Editing a minibinder against Vibrio maltose O-acetyltransferase

Target, maltose O-acetyltransferase from Vibrio: MAWGRFEVVCPENVKFGNNLTINPGVYLNAATTLTIGDNVALSAGSKIITTSLKDDGMESKMHVNNPVIIGSNVQIGAGAIVLSGVNIGDHVIVAAGSVVTKDIPSNSVVAGCPAKKIRDLNL

Starting binder, 64 residues: EIEFDLERDRLTFRIFRKGGESYLLEMIFKFKNFAAASPEEQRRRIMAALRLVADAIEELRRRQ

Predicted structure:
């Protein structure tokens, strides 16, 4: 029986540091650059996406690619989604099921859809 | 086991426990227009996938 599965689109665009954990159900879409630091955990079913459709009123079904940067010592919670163009700093926890649409400063815990900072991460 | 499907530009790796009958981890890598890429670019893309496979193997070793 299979223990787990993860999927990566365009692995050539993924840069990562030491101690990256990719749990089952993770989906990485690196249509453009996805940069990940050290000691990052991608929890089950989380998704990181570097593409979206062009916002031209849907006149074209063209894709727009914006890189995603994730720092070091980051936990992306189970089922959380990180959207294109987002920069996540160091020492960040993204709560399970969150949808990250904007940059997250270092030393943050964020939650929700759209994700909002709910507290500092203790130093 | 390695499975590569050129019609869908897909590479699959499966890792089995020593002596096990089923795999522990399946890793799926998808590419854009792999067959149209130069041999050098094809190799670069496969090597990138292998780096992620190596990280996954190291993580599995830490869990034992």
């Amino acid at each position: 029986m299979a223990w787990g599965r993860f999927e990566v689109v365009c692995p050539e665009n993924v840069k990562f540091g030491n101690n990256l954990t990719i749990n089952p159900g993770v989906y990485l879409n690196a249509a453009t650059t996805l940069t990940i630091g050290d000691n990052v955990a991608l929890s089950a079913g989380s998704k990181i996406i570097t593409t979206s459709l062009k916002d031209d009123g849907m006149e074209s079904k063209m894709h727009v690619n914006n890189p995603v940067i994730i720092g070091s010592n980051v936990q992306i919670g189970a089922g959380a989604i990180v959207l294109s163009g987002v920069n996540i700093g160091d020492h960040v926890i993204v709560a399970a099921g969150s949808v990250v649409t904007k940059d997250i400063p270092s030393n943050s815990v964020v939650a929700g859809c759209p994700a909002k900072k709910i507290r500092d991460l203790n130093l | 086991e390695i499975e590569f499907d050129l019609e869908r530009d897909r590479l699959t790796f499966r890792i089995f426990r020593k002596g096990g009958e089923s795999y522990l981890l399946e890793m799926i890598f998808k590419f854009k227009n792999f067959a149209a890429a130069s041999p050098e670019e094809q190799r670069r893309r496969i090597m990138a996938a292998l780096r992620l496979v190596a990280d996954a193997i190291e993580e599995l070793r830490r869990r034992q």

In the starting model, the binder's third strand (residues 24 to 30) pairs through backbone hydrogen bonds with the target stretch from W3 to C10. The binder's helix lies alongside, covering target W3, F6, V8, P11, F16 and L20 and meeting the polar target residues E12, N19, T21 and N23. Every structure and binding outcome here is computed, not measured.

Each mutant is made from the template, the best design so far, and compared with it. Target residues are always labelled as such; all others belong to the binder.

1. Problem: What does L24->R + R63->M do to the starting design? Solution: The pair is predicted to be harmless but brings no gain, so the template stays. Strand residue 24 keeps its backbone bond to target G4 but loses target W3. On the helix, M63 gives up the arginine's contacts with target W3 and N23, which therefore seem dispensable.

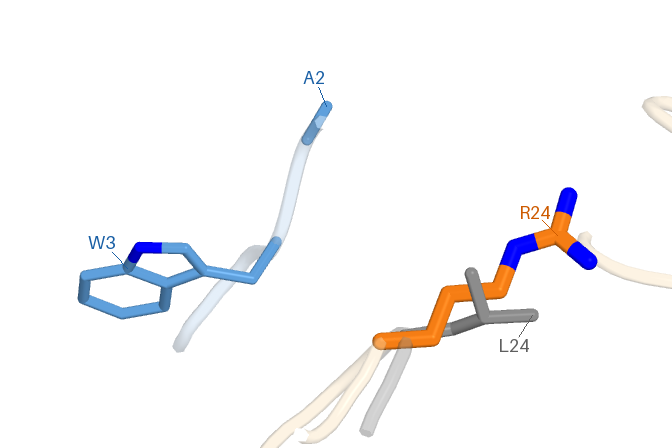
L24->R beside target A2 and W3, with the old side chain gray, the new one orange and target residues blue. Here and below, any dashes link polar atoms that lie close in one sampled model; the text goes by what most predictions agree on, which may be fewer bonds.

2. Problem: How does I28->T + K30->R fare? Solution: It scores far below the template, and no reliable bound arrangement emerges. I28 lay against target R5 and E7, while K30 formed a salt bridge with target E7. Either edit may unsettle the strand pairing in which both residues take part.

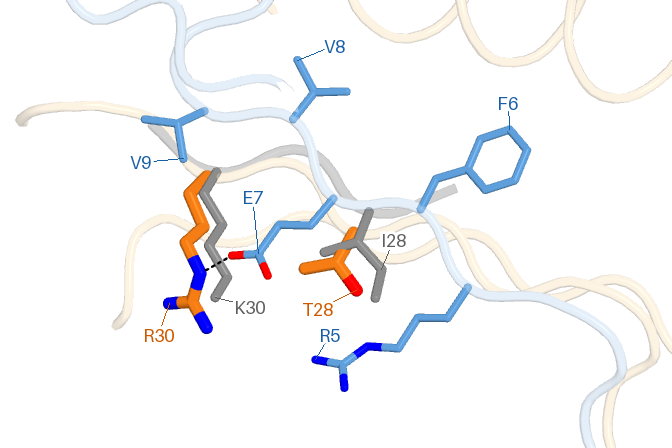
I28->T + K30->R along target R5 to V9.

3. Problem: What follows from R51->K + E59->R in the helix? Solution: The mutant is predicted to be harmful. K51 still touches target F16, but R59 meets target T21 without the glutamate's hydrogen bond. Neighbouring contacts with target N19, L20 and N23 also disappear, suggesting that the helix end sits less well.

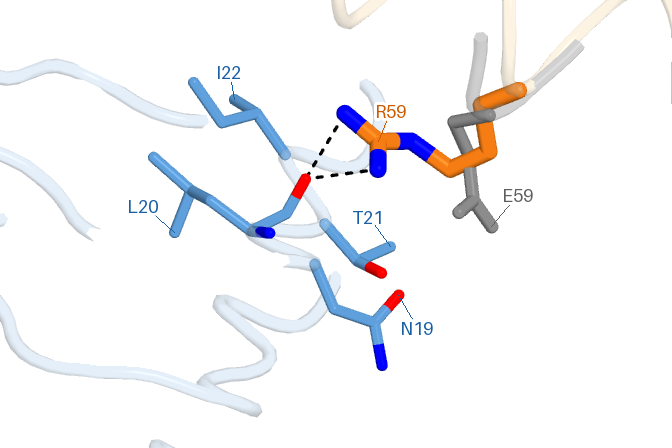
E59->R near target N19, L20, T21 and I22.

4. Problem: Where does A48->S + L52->F + D55->Q stand? Solution: It scores level with the template and is not kept. S48 retains target P11 and E12. F52 reaches beyond target V8 and F16 to target P11, V14, I22 and L28, and Q55 adds a hydrogen bond to the backbone of target L20, while A49 loses target P11. More contacts need not mean a better prediction.

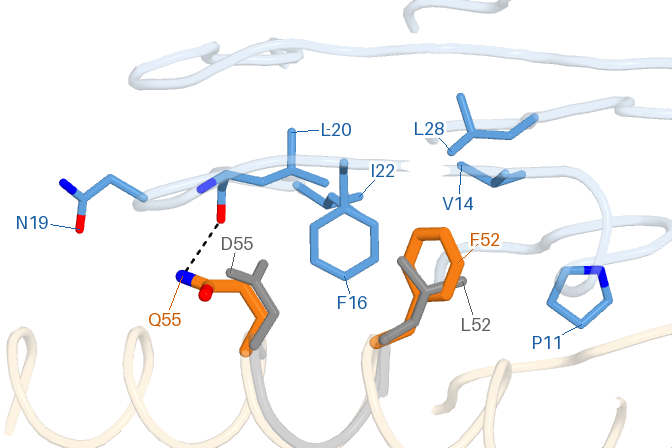
L52->F + D55->Q among target P11, V14, F16, L20, I22 and L28.

5. Problem: What is the effect of L24->F + E26->K + R44->K? Solution: It is predicted to be severely damaging, with the binder's placement left uncertain. L24 touched target W3, R44 touched target E12, and E26 formed a salt bridge with target R5. Repulsion between K26 and that arginine is a plausible cause, though not an isolated one.

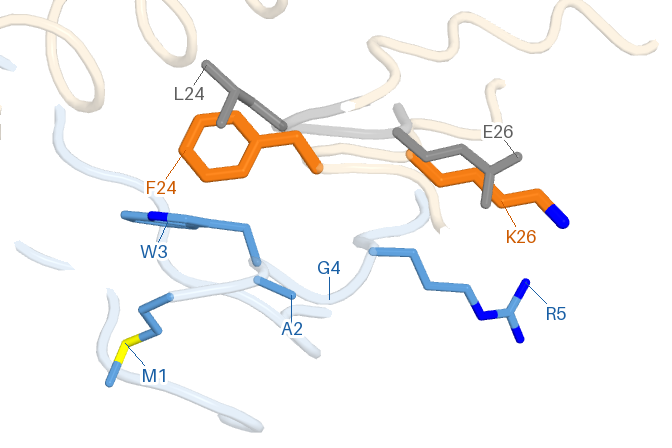
L24->F + E26->K beside target W3, G4 and R5.

6. Problem: How does L24->I + M27->K + R44->M compare? Solution: It scores far below the template and finds no dependable fit. The original residues met target W3, F6 and E12, respectively. K27 may be the trouble, since it puts a charge where methionine covered an aromatic ring.

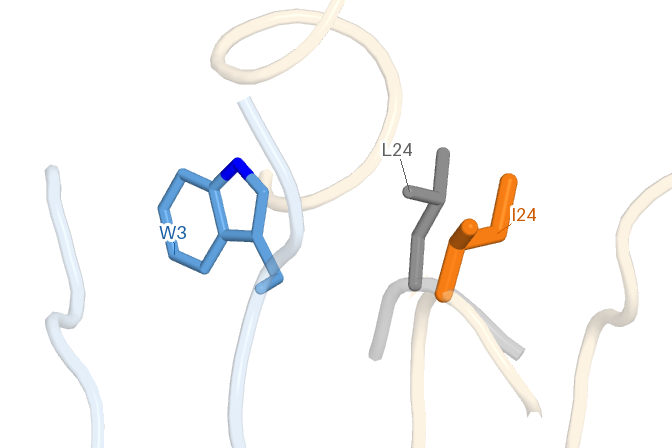
L24->I next to target W3.

7. Problem: What comes of E26->R + F31->E + D55->E? Solution: The combination is predicted to be very harmful, and the complex cannot be modelled with confidence. Residue 26 again turns positive opposite target R5, and glutamate replaces the ring that rested on target P11. Both are suspects, as is lengthening D55 beside target F16 and L20.

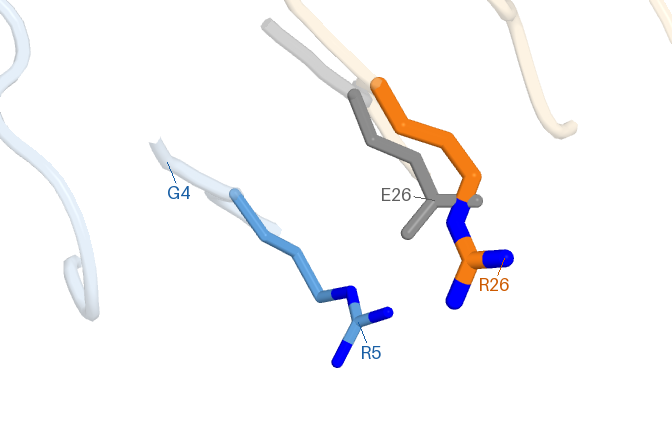
E26->R laid onto the earlier design's pose, near target G4 and R5.

8. Problem: How does L24->Q + L52->I fare? Solution: It is predicted to be helpful, and both edits enter the template. Q24 loses target W3 but keeps the backbone bond to target G4. I52 retains the leucine's contacts with target V8 and F16 and adds target F6 and P11. Isoleucine's branching may suit this hydrophobic patch, although neither edit is tested alone.

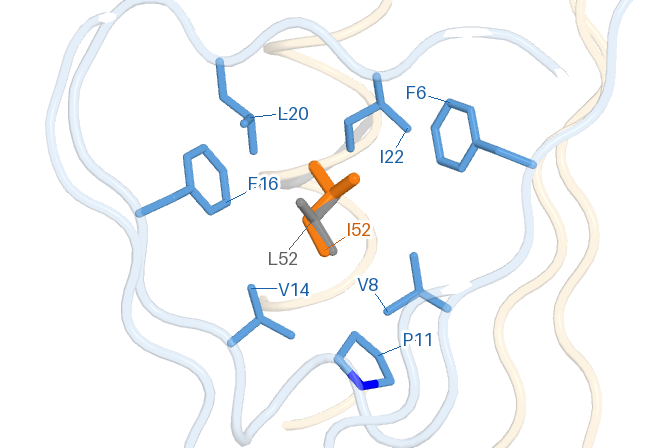
L52->I among target F6, V8, P11 and F16.

9. Problem: What does R17->H + M27->L + A48->G do? Solution: The mutant scores below the template. Loop residue 17 stays on target M1 and gains a hydrogen bond to its backbone, and L27 still covers target F6. G48, however, hardly reaches target P11 and E12. Losing alanine's methyl group may cost both packing and helix stability.

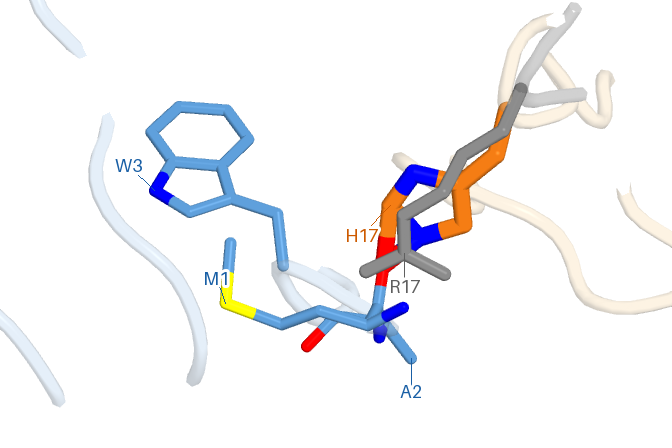
R17->H near target M1, A2 and W3.

10. Problem: What is the outcome of Q24->Y + E26->M + R51->V? Solution: The edits are predicted to be tolerated, with no gain, and are not kept. Y24 adds a backbone bond to target W3, and V51 rests on target F16, which R51 only grazed. M26 keeps its backbone bonds and its contact with target R5 without the salt bridge, so that charge pair appears optional.

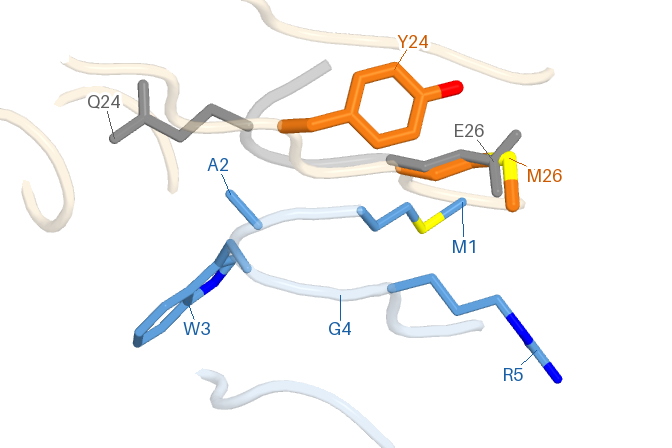
Q24->Y + E26->M beside target W3, G4 and R5.

11. Problem: Where does L25->V + F29->L + R63->K stand? Solution: It is predicted to be highly damaging. L29 still meets target V8 and P11, but the shorter V25 nearly loses target F6, and K63 drops the hydrogen bond to target N23. The Q24 backbone bond to target G4 also goes, as do the contacts of A48 with target P11 and D55 with target L20. Smaller strand side chains may loosen the wider interface.

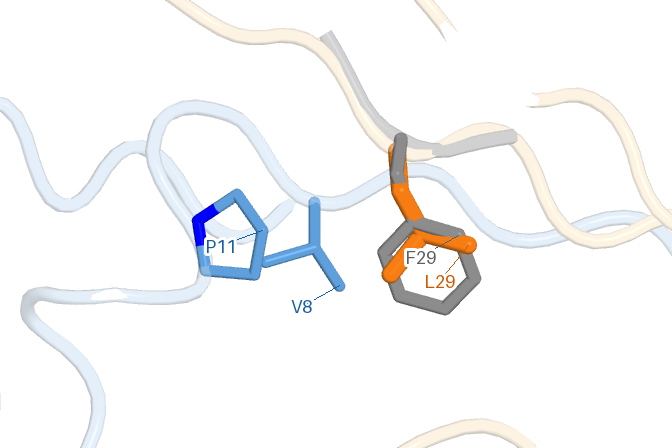
F29->L next to target V8 and P11.

12. Problem: What follows from F31->W + E59->D? Solution: The mutant scores about the same as the template, which stays. W31 keeps target P11, adds target C10 and hydrogen-bonds to target E12, while D59 preserves the bond to target T21. K30 loses target V9, which may offset the gains.

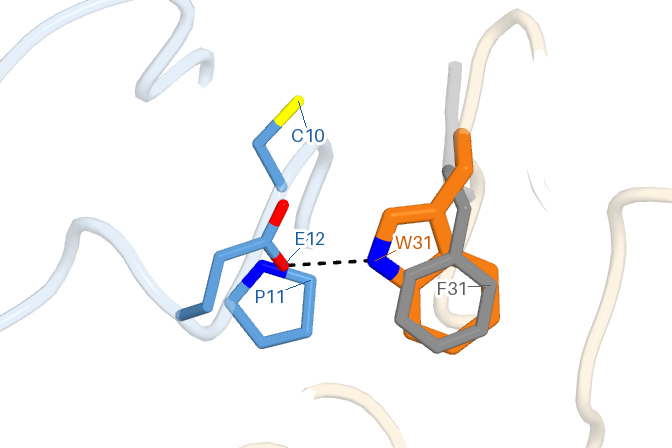
F31->W beside target C10, P11 and E12.

13. Problem: How does R17->Y + F29->A compare? Solution: It is predicted to be harmful. Residue 17 lets go of target M1, and A29 touches target P11 but no longer target V8. I52 picks up target V14, while E59 loses its bond to target T21. Removing the ring probably leaves the hydrophobic centre underfilled.

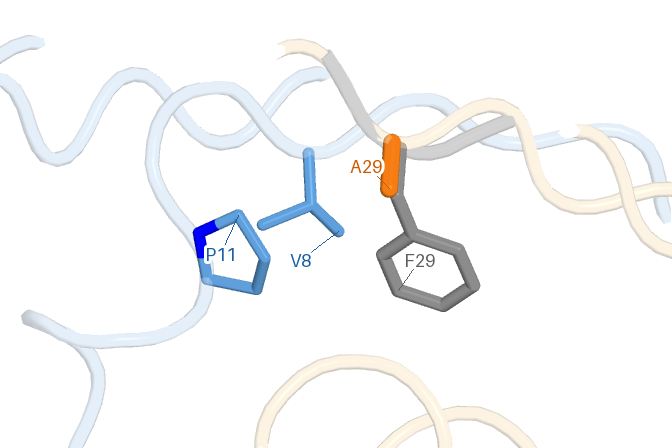
F29->A next to target V8 and P11.

14. Problem: What comes of D55->F + A56->L? Solution: The pair scores far below the template. Both positions keep their partners, with F55 adding target N19 and L56 adding target I22. Yet L25 loses target F6, I52 loses target V8, and E59 loses its bond to target T21. The extra bulk may prop the binder away from its central contacts.

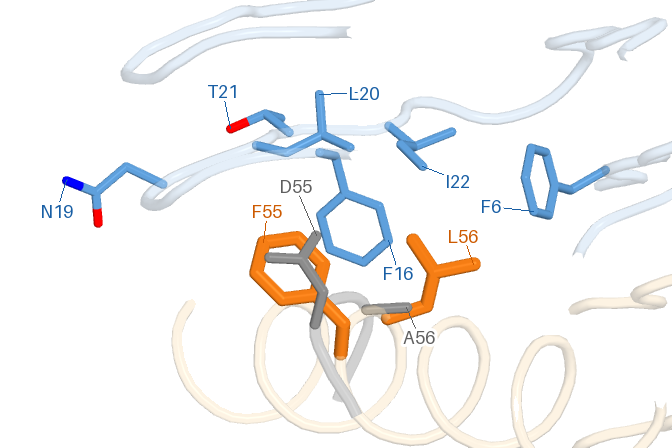
D55->F + A56->L among target F6, F16, N19, L20 and I22.

15. Problem: What is the effect of the loop edits R8->G + S22->E + Y23->P? Solution: They are predicted to be advantageous, and all three enter the template. Residues 8 and 22 have no lasting target contact before or after. Y23 touched target W3 and hydrogen-bonded to target R5, whereas P23 only brushes target A2, and E59 loses its bond to target T21. The contacts do not explain the gain; more favorable loop shapes are one possibility.

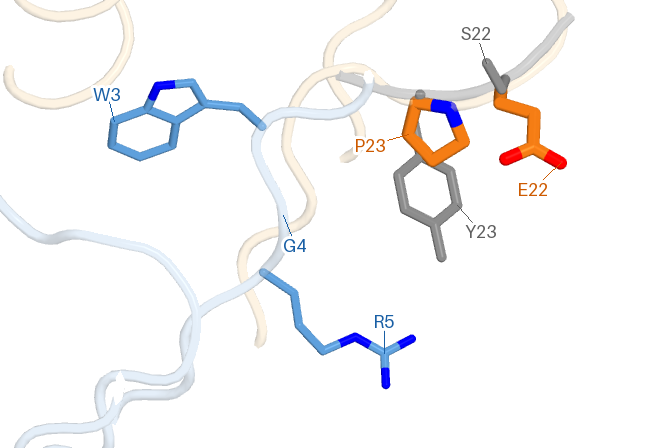
S22->E + Y23->P near target W3, G4 and R5.

16. Problem: What does I28->L + E59->M do? Solution: The mutant is predicted to be harmless but no better, so it is not kept. L28 preserves the backbone bonds to target F6 and V8 and the contact with target E7. M59 touches target W3 as well as target T21, and P23 gains a backbone bond to target A2. Residue 59 seems not to need a charge.

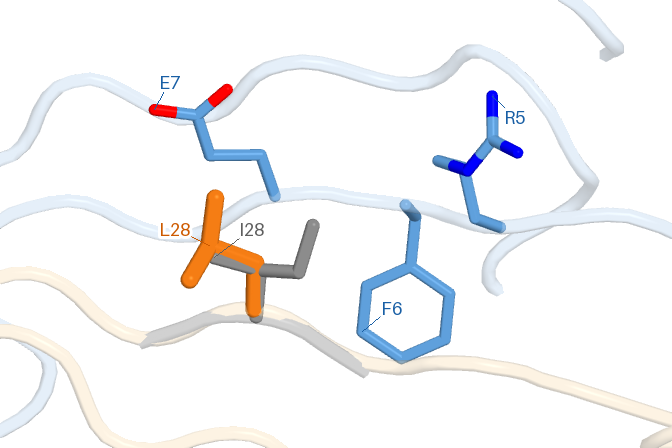
I28->L beside target R5, F6 and E7.

17. Problem: How does R51->F + D55->F + E59->Y fare? Solution: It scores below the template. The rings maintain contact with target F16, L20 and T21, and Y59 hydrogen-bonds to target N23. However, the R51 bond to the backbone of target F16 is gone, and A49 loses target P11. Bulky rings may shift the helix.

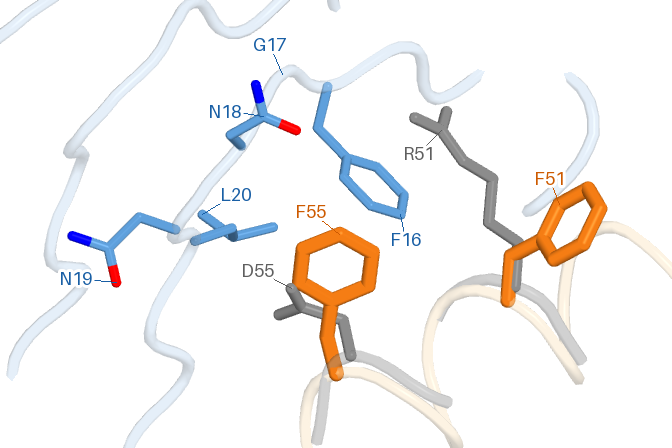
R51->F + D55->F along target F16 to L20.

18. Problem: What is the outcome of L25->H + M27->A? Solution: The pair is predicted to be damaging. L25 covered target W3 and F6, whereas H25 only skims target G4; A27 still meets target F6. New contacts of I52 with target P11 and E59 with target T21 apparently cannot make up for the thinner hydrophobic cover.

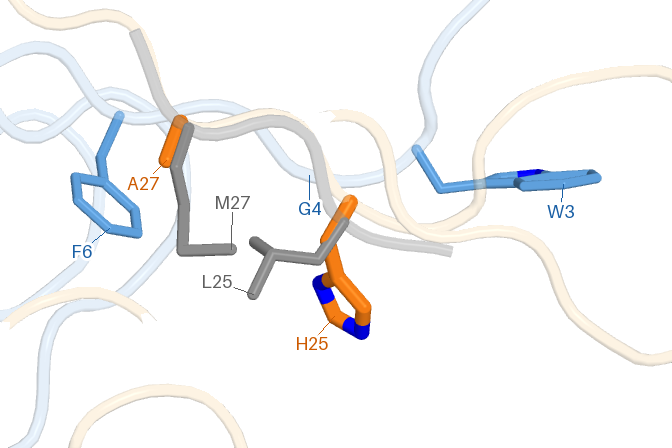
L25->H + M27->A near target W3, G4 and F6.

The best design is mutant 15, which carries R8->G + S22->E + Y23->P + L24->Q + L52->I. It scores far above the starting design, and its interface is predicted with confidence.

Final sequence: EIEFDLEGDRLTFRIFRKGGEEPQLEMIFKFKNFAAASPEEQRRRIMAALRIVADAIEELRRRQ

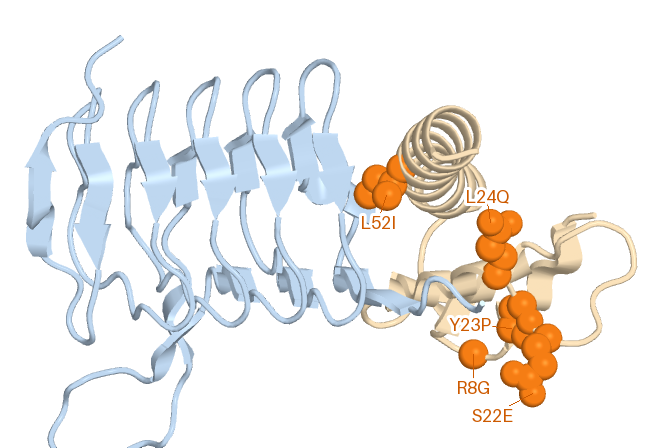
The final complex, with the target pale blue, the binder pale orange and side chains that differ from the start as orange spheres.

What does this target want from a binder? The predictions favor a strand whose residues 24, 26, 28 and 30 pair with the backbone of target W3 to C10. Between them, sizeable hydrophobic side chains, L25, M27 and F29, cover target W3, F6, V8 and P11. Every mutant altering one of these three scores below its template, though always with other edits present. The helix completes the patch with a hydrophobic residue at 52, isoleucine in the best design, and small residues at 48 and 56.

Around this centre, the favored designs have isoleucine or leucine at 28, an aromatic ring at 31, and salt bridges from K30 to target E7 and from R45 to target E12, although neither bridge is tested alone. The edges allow more choice: arginine, glutamine or tyrosine at 24, glutamate or methionine at 26, and glutamate, aspartate or methionine at 59. Loops with little target contact are also worth varying.

As far as combined edits can show, the predictions disfavor a positive charge at 26 facing target R5, charged residues at 27 or 31, glycine at 48, and added bulk at 55 and 56. They favor preserving the strand pairing and its hydrophobic centre over collecting extra contacts at the rim.